A binder at this site has to cover exposed hydrocarbon without stranding the polar groups mixed in with it. Leucines and prolines lie along a loop beside amide and acidic side chains, and the neighbouring helices are similarly mixed. The target is a halobacterial output domain-containing protein from Haloferax, and the binder is an antibody Fv. Structures and binding outcomes alike come from computation, with nothing measured.

Target sequence: MPAEKVPLSIAVVEAVADAQRLDPLNLPAPLTDAVDPDALDALFRNGTGHVSFDYCGNKVTAGADGSVEVTPLKEV

Starting Fv: VH: EVQLQQSGPELVKPGASVKMSCKASGYTFTDNPMHWVKQKPGQGLEWIGYILPKYGYAKYNEKFKGKATLTSDKSSSTAYMELSSLASEDSAVYYCARHDGGPPFAYWGQGTLVTVSA VL: NIMMTQSPSSLAVSAGEKVTMSCKSSQSLFNSEDQKNFLAWYQQKPGQSPKLLIYWASTRASGVPDRFTGSGSGTDFTLTISSVQAEDLAVYYCHQSILTPTFGGGTKLEIK

Numbering runs sequentially along each chain, with no antibody scheme applied. At the start, heavy-chain Pro33, Tyr50 and His99 gather around target Leu25, while heavy-chain CDR-H2 also reaches target Ile10 and Glu14. Light-chain CDR-L1 and CDR-L3 meet the target loop at Leu22, Asp23 and Asn26.

## Trial 1: light-chain 38 and 98

With light-chain p.Phe38Gln/p.Ile98Asp, the design comes out behind the start in the prediction. Phe38 in CDR-L1 originally rests on target Leu22 and Asn26. Ile98 in CDR-L3 also lies against Leu22 and shares a backbone hydrogen bond with target Asp23. The variant cannot be placed reliably. Polar groups may cover the leucine poorly, and a carboxylate near Asp23 may be repelled, but the two effects cannot be separated.

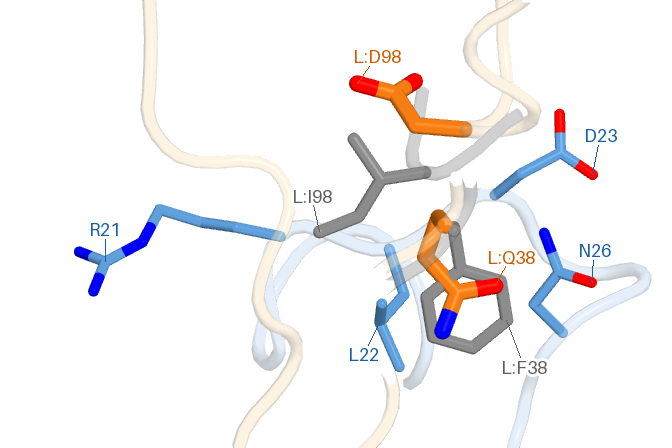
Light-chain p.Phe38Gln/p.Ile98Asp overlaid on the earlier pose near target Leu22, Asp23 and Asn26, with old side chains gray, new ones orange and target residues blue. These views use one predicted model apiece and draw its polar contacts as dashes; the description keeps to bonds found in a majority of the models.

## Trial 2: light-chain 98

Light-chain p.Ile98Val alone is expected to give a weaker binder than the starting design, still the running best. Valine keeps isoleucine's branching but is a carbon shorter, which could reduce its reach toward target Leu22. The pose is too uncertain to confirm this.

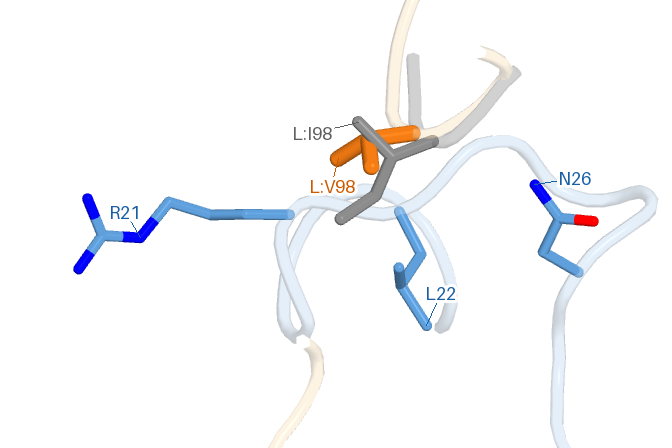
Light-chain p.Ile98Val beside target Arg21, Leu22 and Asn26.

## Trial 3: heavy-chain 50, light-chain 31

Heavy-chain p.Tyr50Ile joins light-chain p.Asn31Leu, and the modelled interface deteriorates sharply. Tyr50 in CDR-H2 had covered target Leu25, and Asn31 in CDR-L1 had touched target Leu22. No dependable pose emerges. Both replacements are hydrophobic, which suggests that matching a leucine's chemistry is not enough without the shape to fit it.

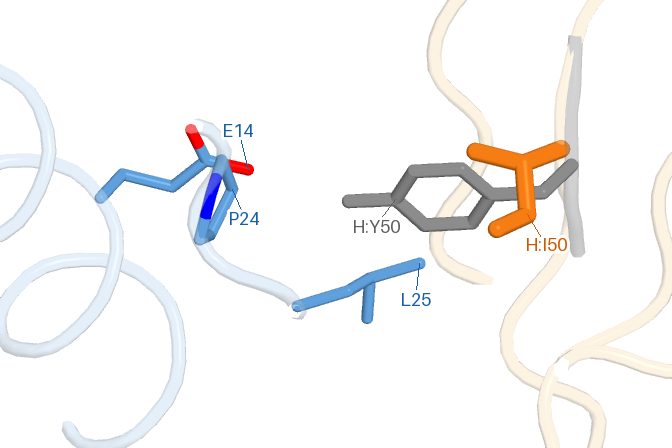
Heavy-chain p.Tyr50Ile overlaid on the earlier pose near target Glu14, Pro24 and Leu25.

## Trial 4: heavy-chain 50, light-chain 38

Pairing heavy-chain p.Tyr50Phe with light-chain p.Phe38Trp puts the design far behind in the prediction. The original rings sit on target Leu25 and on target Leu22 and Asn26, respectively. Both positions stay aromatic, yet the binding mode becomes unclear. Either the missing hydroxyl or the bulkier indole could be responsible.

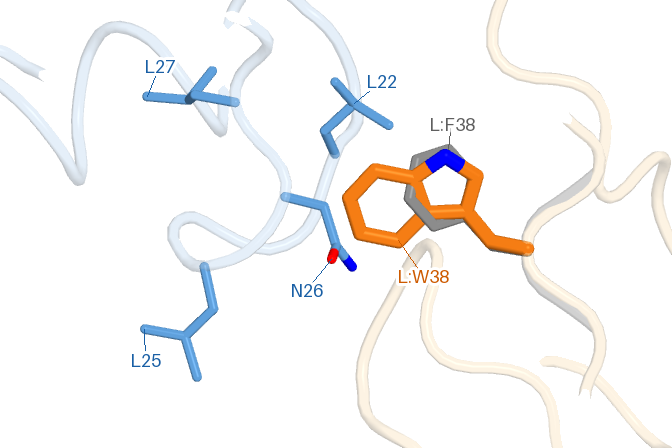
Light-chain p.Phe38Trp overlaid on the earlier pose among target Leu22, Leu25, Asn26 and Leu27.

## Trial 5: light-chain 38 and 99

The light-chain p.Phe38Tyr/p.Leu99Ser variant is expected to be a weaker binder. Leu99 in CDR-L3 only grazes target Arg21, Leu22 and Asp23, whereas Phe38 sits firmly on Leu22 and Asn26. Both mutations add a hydroxyl near the target leucine, where shedding water may be costly. This is tentative, since the variant's placement is unresolved.

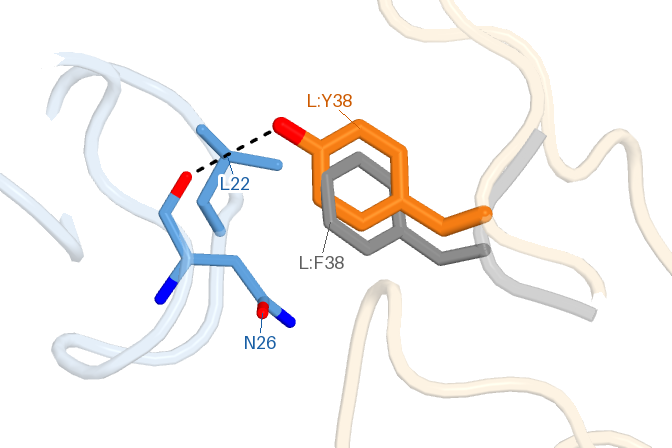
Light-chain p.Phe38Tyr next to target Leu22 and Asn26.

## Trial 6: heavy-chain 50, light-chain 98

The modelled interface deteriorates greatly with heavy-chain p.Tyr50Met and light-chain p.Ile98Leu. A flexible chain replaces the ring over target Leu25, and the branch point moves in the side chain facing target Leu22. No trustworthy contacts can be read. Every variant so far that alters Tyr50 suffers a large setback, which implicates the tyrosine, although each carries another mutation.

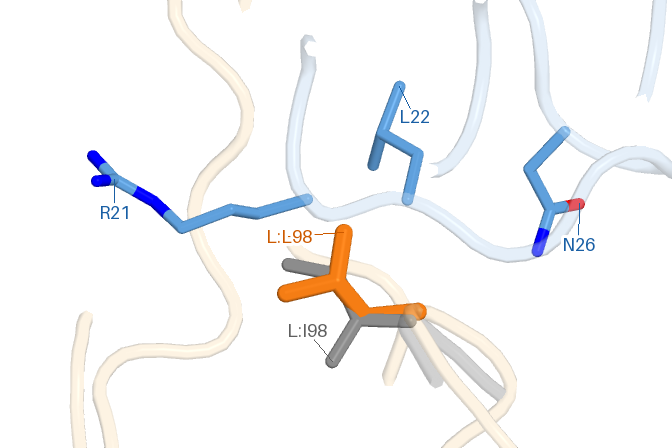
Light-chain p.Ile98Leu overlaid on the earlier pose near target Arg21, Leu22 and Asn26.

## Trial 7: light-chain 31 and 99

Light-chain p.Asn31Val/p.Leu99Trp comes out behind in the prediction. Both positions border target Leu22, Asn31 closely and Leu99 loosely. Valine gives up an amide's ability to hydrogen-bond, and tryptophan demands much more room. Either might disturb the fit, but the model settles on no convincing arrangement.

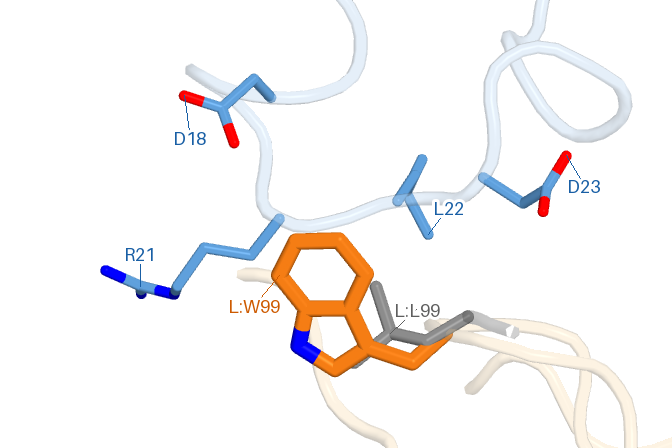
Light-chain p.Leu99Trp near target Asp18, Arg21, Leu22 and Asp23.

## Trial 8: heavy-chain 55 and 57

For heavy-chain p.Tyr55Leu/p.Tyr57Arg, the expectation is a weaker binder, so the start remains the running best. Both CDR-H2 tyrosines lean on target Ile10, and Tyr57 also touches target Val6 and hydrogen-bonds to target Glu14. Arginine could in principle pair with that glutamate, but no reliable pose supports this. Losing the rings over Ile10 may outweigh any added attraction.

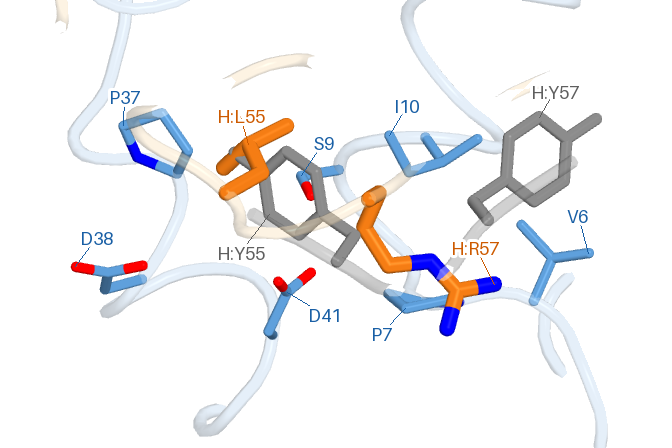
Heavy-chain p.Tyr55Leu/p.Tyr57Arg near target Val6, Pro7, Ser9, Ile10 and Asp38.

## Trial 9: heavy-chain 101, light-chain 33

Heavy-chain p.Gly101Met joins light-chain p.Glu33Gln, and the modelled interface improves. Neither Gly101 in CDR-H3 nor Glu33 in CDR-L1 had a lasting contact with the target. Now Met101 brushes target Leu27 and Gln33 brushes target Gln20, while heavy-chain His99 gains a hydrogen bond to the backbone of target Leu25.

Methionine offers hydrocarbon to a nonpolar stretch of loop, and glutamine removes a negative charge facing an acidic protein. Either could help, and both are carried into the new running best.

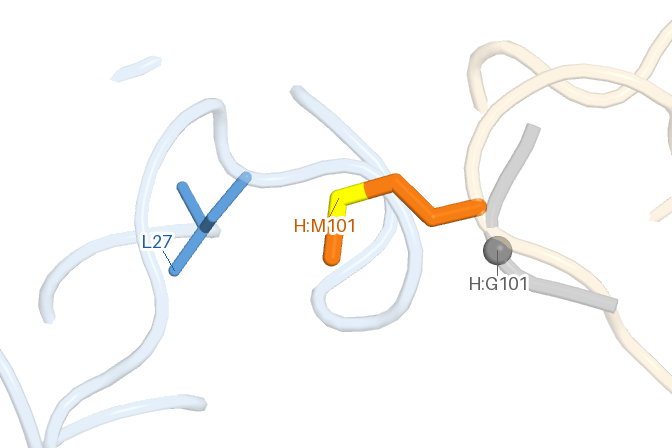
Heavy-chain p.Gly101Met beside target Leu27.

## Trial 10: light-chain 97

With light-chain p.Ser97Tyr, the design comes out ahead in the prediction. Ser97 in CDR-L3 held target Asn26 through a backbone hydrogen bond. Tyrosine keeps that bond and adds packing against the asparagine, and heavy-chain His99 now hydrogen-bonds to Asn26 too. The ring plausibly steadies the amide between the two chains. Tyr97 joins the running best.

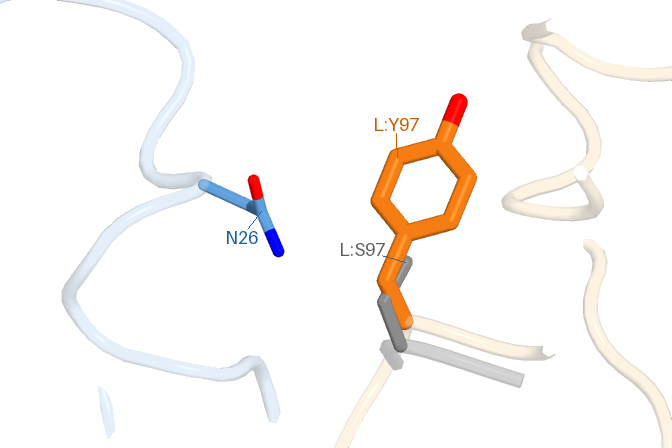
Light-chain p.Ser97Tyr beside target Asn26.

## Trial 11: heavy-chain 52, light-chain 38

Heavy-chain p.Leu52Glu with light-chain p.Phe38Tyr is expected to make a much weaker binder. In the running best, Leu52 of CDR-H2 rests on target Ile10, whereas glutamate only skims Ile10 and Leu25. Tyr38 retains target Asn26 but lets go of Leu22, which light-chain Asn31 picks up.

Heavy-chain Lys54 also loses a salt bridge to target Asp38, and heavy-chain Tyr55 loses its packing on target Pro7 and its hydrogen bond to Ser9. A charge between hydrophobic residues may unsettle CDR-H2, though the light-chain mutation could share the blame.

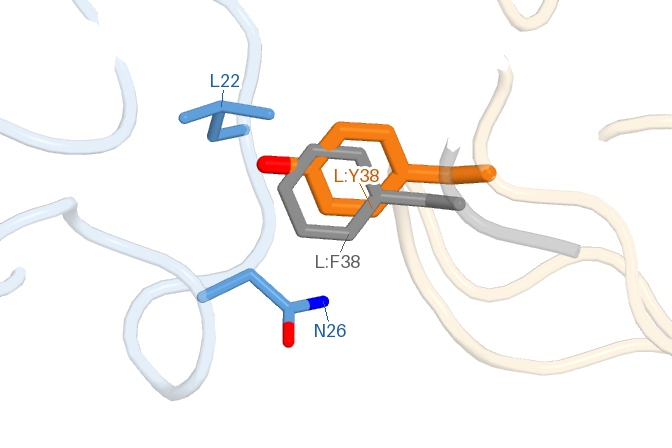
Light-chain p.Phe38Tyr alongside target Leu22 and Asn26.

## Trial 12: heavy-chain 52

The modelled interface deteriorates markedly with heavy-chain p.Leu52His alone. Leucine's contact with target Ile10 disappears, and histidine finds no steady partner. Heavy-chain His99 also loses its hydrogen bond to target Asn26. Light-chain Asn31 and Ile98 gain packing on target Leu22, but this does not compensate. A flat, polar ring seems a poor substitute for an aliphatic side chain here.

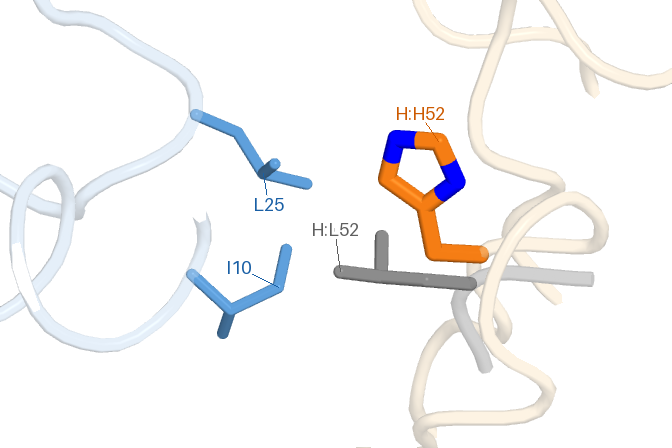
Heavy-chain p.Leu52His near target Ile10 and Leu25.

## Trial 13: light-chain 98 and 101

Light-chain p.Ile98Val/p.Pro101Asn is expected to be a stronger binder than the running best. Val98 preserves the backbone hydrogen bond with target Asp23. Pro101, further along CDR-L3, had just grazed Asp23, and asparagine makes no persistent contact. Between them, however, light-chain Thr100 gains a backbone hydrogen bond to Asp23.

Removing proline may free the loop to make that bond. Valine alone fell behind in trial 2, but on a different background, so the credit cannot be divided. Both mutations are kept.

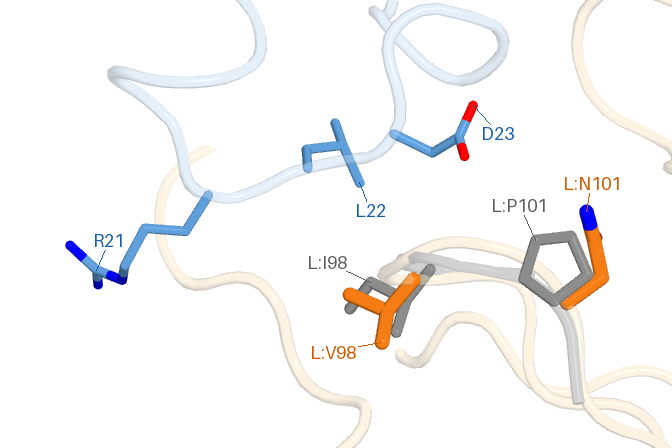
Light-chain p.Ile98Val/p.Pro101Asn near target Arg21, Leu22 and Asp23.

## Trial 14: heavy-chain 54 and 55

Heavy-chain p.Lys54Glu/p.Tyr55Gly falls behind the running best in the prediction. The salt bridge from Lys54 to target Asp38 gives way to two negative charges close together. Glycine makes none of Tyr55's contacts with target Pro7, Ser9 and Ile10, and light-chain Asp34 comes away from target Pro28. Repulsion and lost packing are both likely contributors.

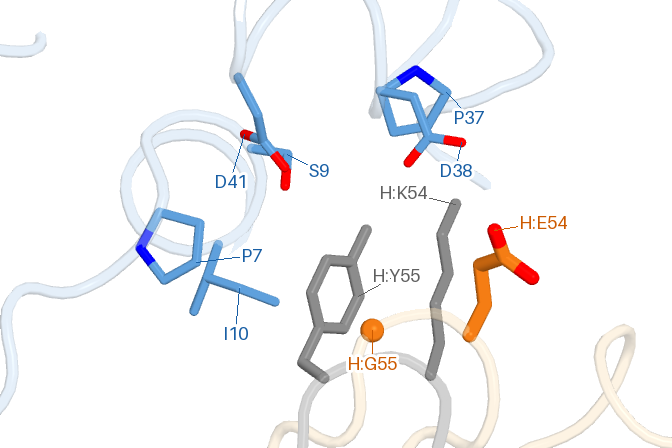
Heavy-chain p.Lys54Glu/p.Tyr55Gly near target Pro7, Ser9, Ile10 and Asp38.

## Trial 15: light-chain 97

Under light-chain p.Tyr97Thr, the modelled interface deteriorates. The backbone hydrogen bond to target Asn26 survives, but the side-chain packing goes, as does the bond from heavy-chain His99 to Asn26. Threonine thus behaves like the original serine, supporting the inference that the ring supplies the advantage. Tyr97 stays.

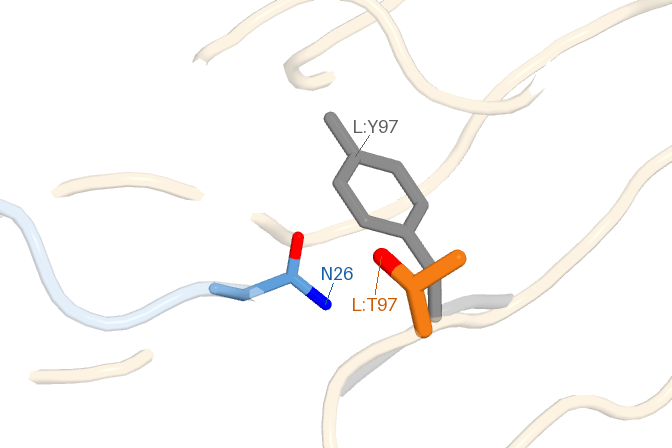
Light-chain p.Tyr97Thr next to target Asn26.

## Trial 16: heavy-chain 52

Heavy-chain p.Leu52Pro is expected to yield a far weaker binder. In the running best, Leu52 only lightly touches target Ile10 and Leu25, and proline holds neither. Heavy-chain Tyr55 leaves target Pro7 and Ser9 for Pro37 and Asp38, and the heavy-chain Lys54 salt bridge breaks. So large a cost for such light contacts suggests that leucine also supports the shape of CDR-H2.

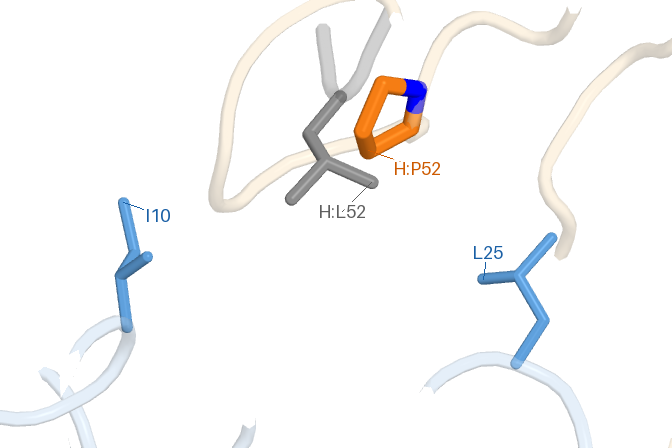
Heavy-chain p.Leu52Pro near target Ile10 and Leu25.

## What the target wants

The best design overall is that of trial 13, combining heavy-chain p.Gly101Met with light-chain p.Glu33Gln/p.Ser97Tyr/p.Ile98Val/p.Pro101Asn. It comes out far ahead of the start in the prediction, though its interface is modelled with only moderate confidence.

Final Fv: VH: EVQLQQSGPELVKPGASVKMSCKASGYTFTDNPMHWVKQKPGQGLEWIGYILPKYGYAKYNEKFKGKATLTSDKSSSTAYMELSSLASEDSAVYYCARHDMGPPFAYWGQGTLVTVSA VL: NIMMTQSPSSLAVSAGEKVTMSCKSSQSLFNSQDQKNFLAWYQQKPGQSPKLLIYWASTRASGVPDRFTGSGSGTDFTLTISSVQAEDLAVYYCHQYVLTNTFGGGTKLEIK

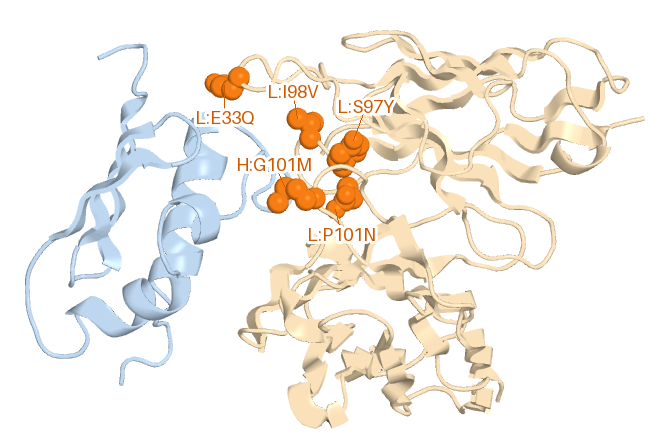
The final complex, with the target pale blue, the binder pale orange and side chains that differ from the start as orange spheres.

On the target loop, the predictions favor close nonpolar cover combined with hydrogen bonds. Heavy-chain Pro33, Tyr50 and His99 surround target Leu25, while light-chain Phe38 and Leu99 cover target Leu22. Target Asn26 is best served by an aromatic ring at light-chain 97, with heavy-chain His99 as a polar partner. Target Asp23 bonds to the backbone of light-chain Val98 and Thr100, so loop conformation probably matters more there than side-chain reach.

At the edges, the favored design has hydrophobic heavy-chain Met101 on target Ala29 and Pro30, light-chain Asp34 on target Pro28, and the neutral amides of light-chain Asn31 and Gln33 at target Gln20. Toward the helices, the predictions favor leucine at heavy-chain 52, a positive charge at 54 facing target Asp38, and tyrosines at 55 and 57 that cover target Ile10 while hydrogen-bonding to Ser9 and Glu14.

They most clearly disfavor replacing heavy-chain Leu52 or shrinking light-chain Tyr97. On the less direct evidence of paired mutations, they also argue against altering heavy-chain Tyr50 or light-chain Phe38, stripping the rings from heavy-chain 55 and 57, and placing acidic side chains beside the target's aspartates.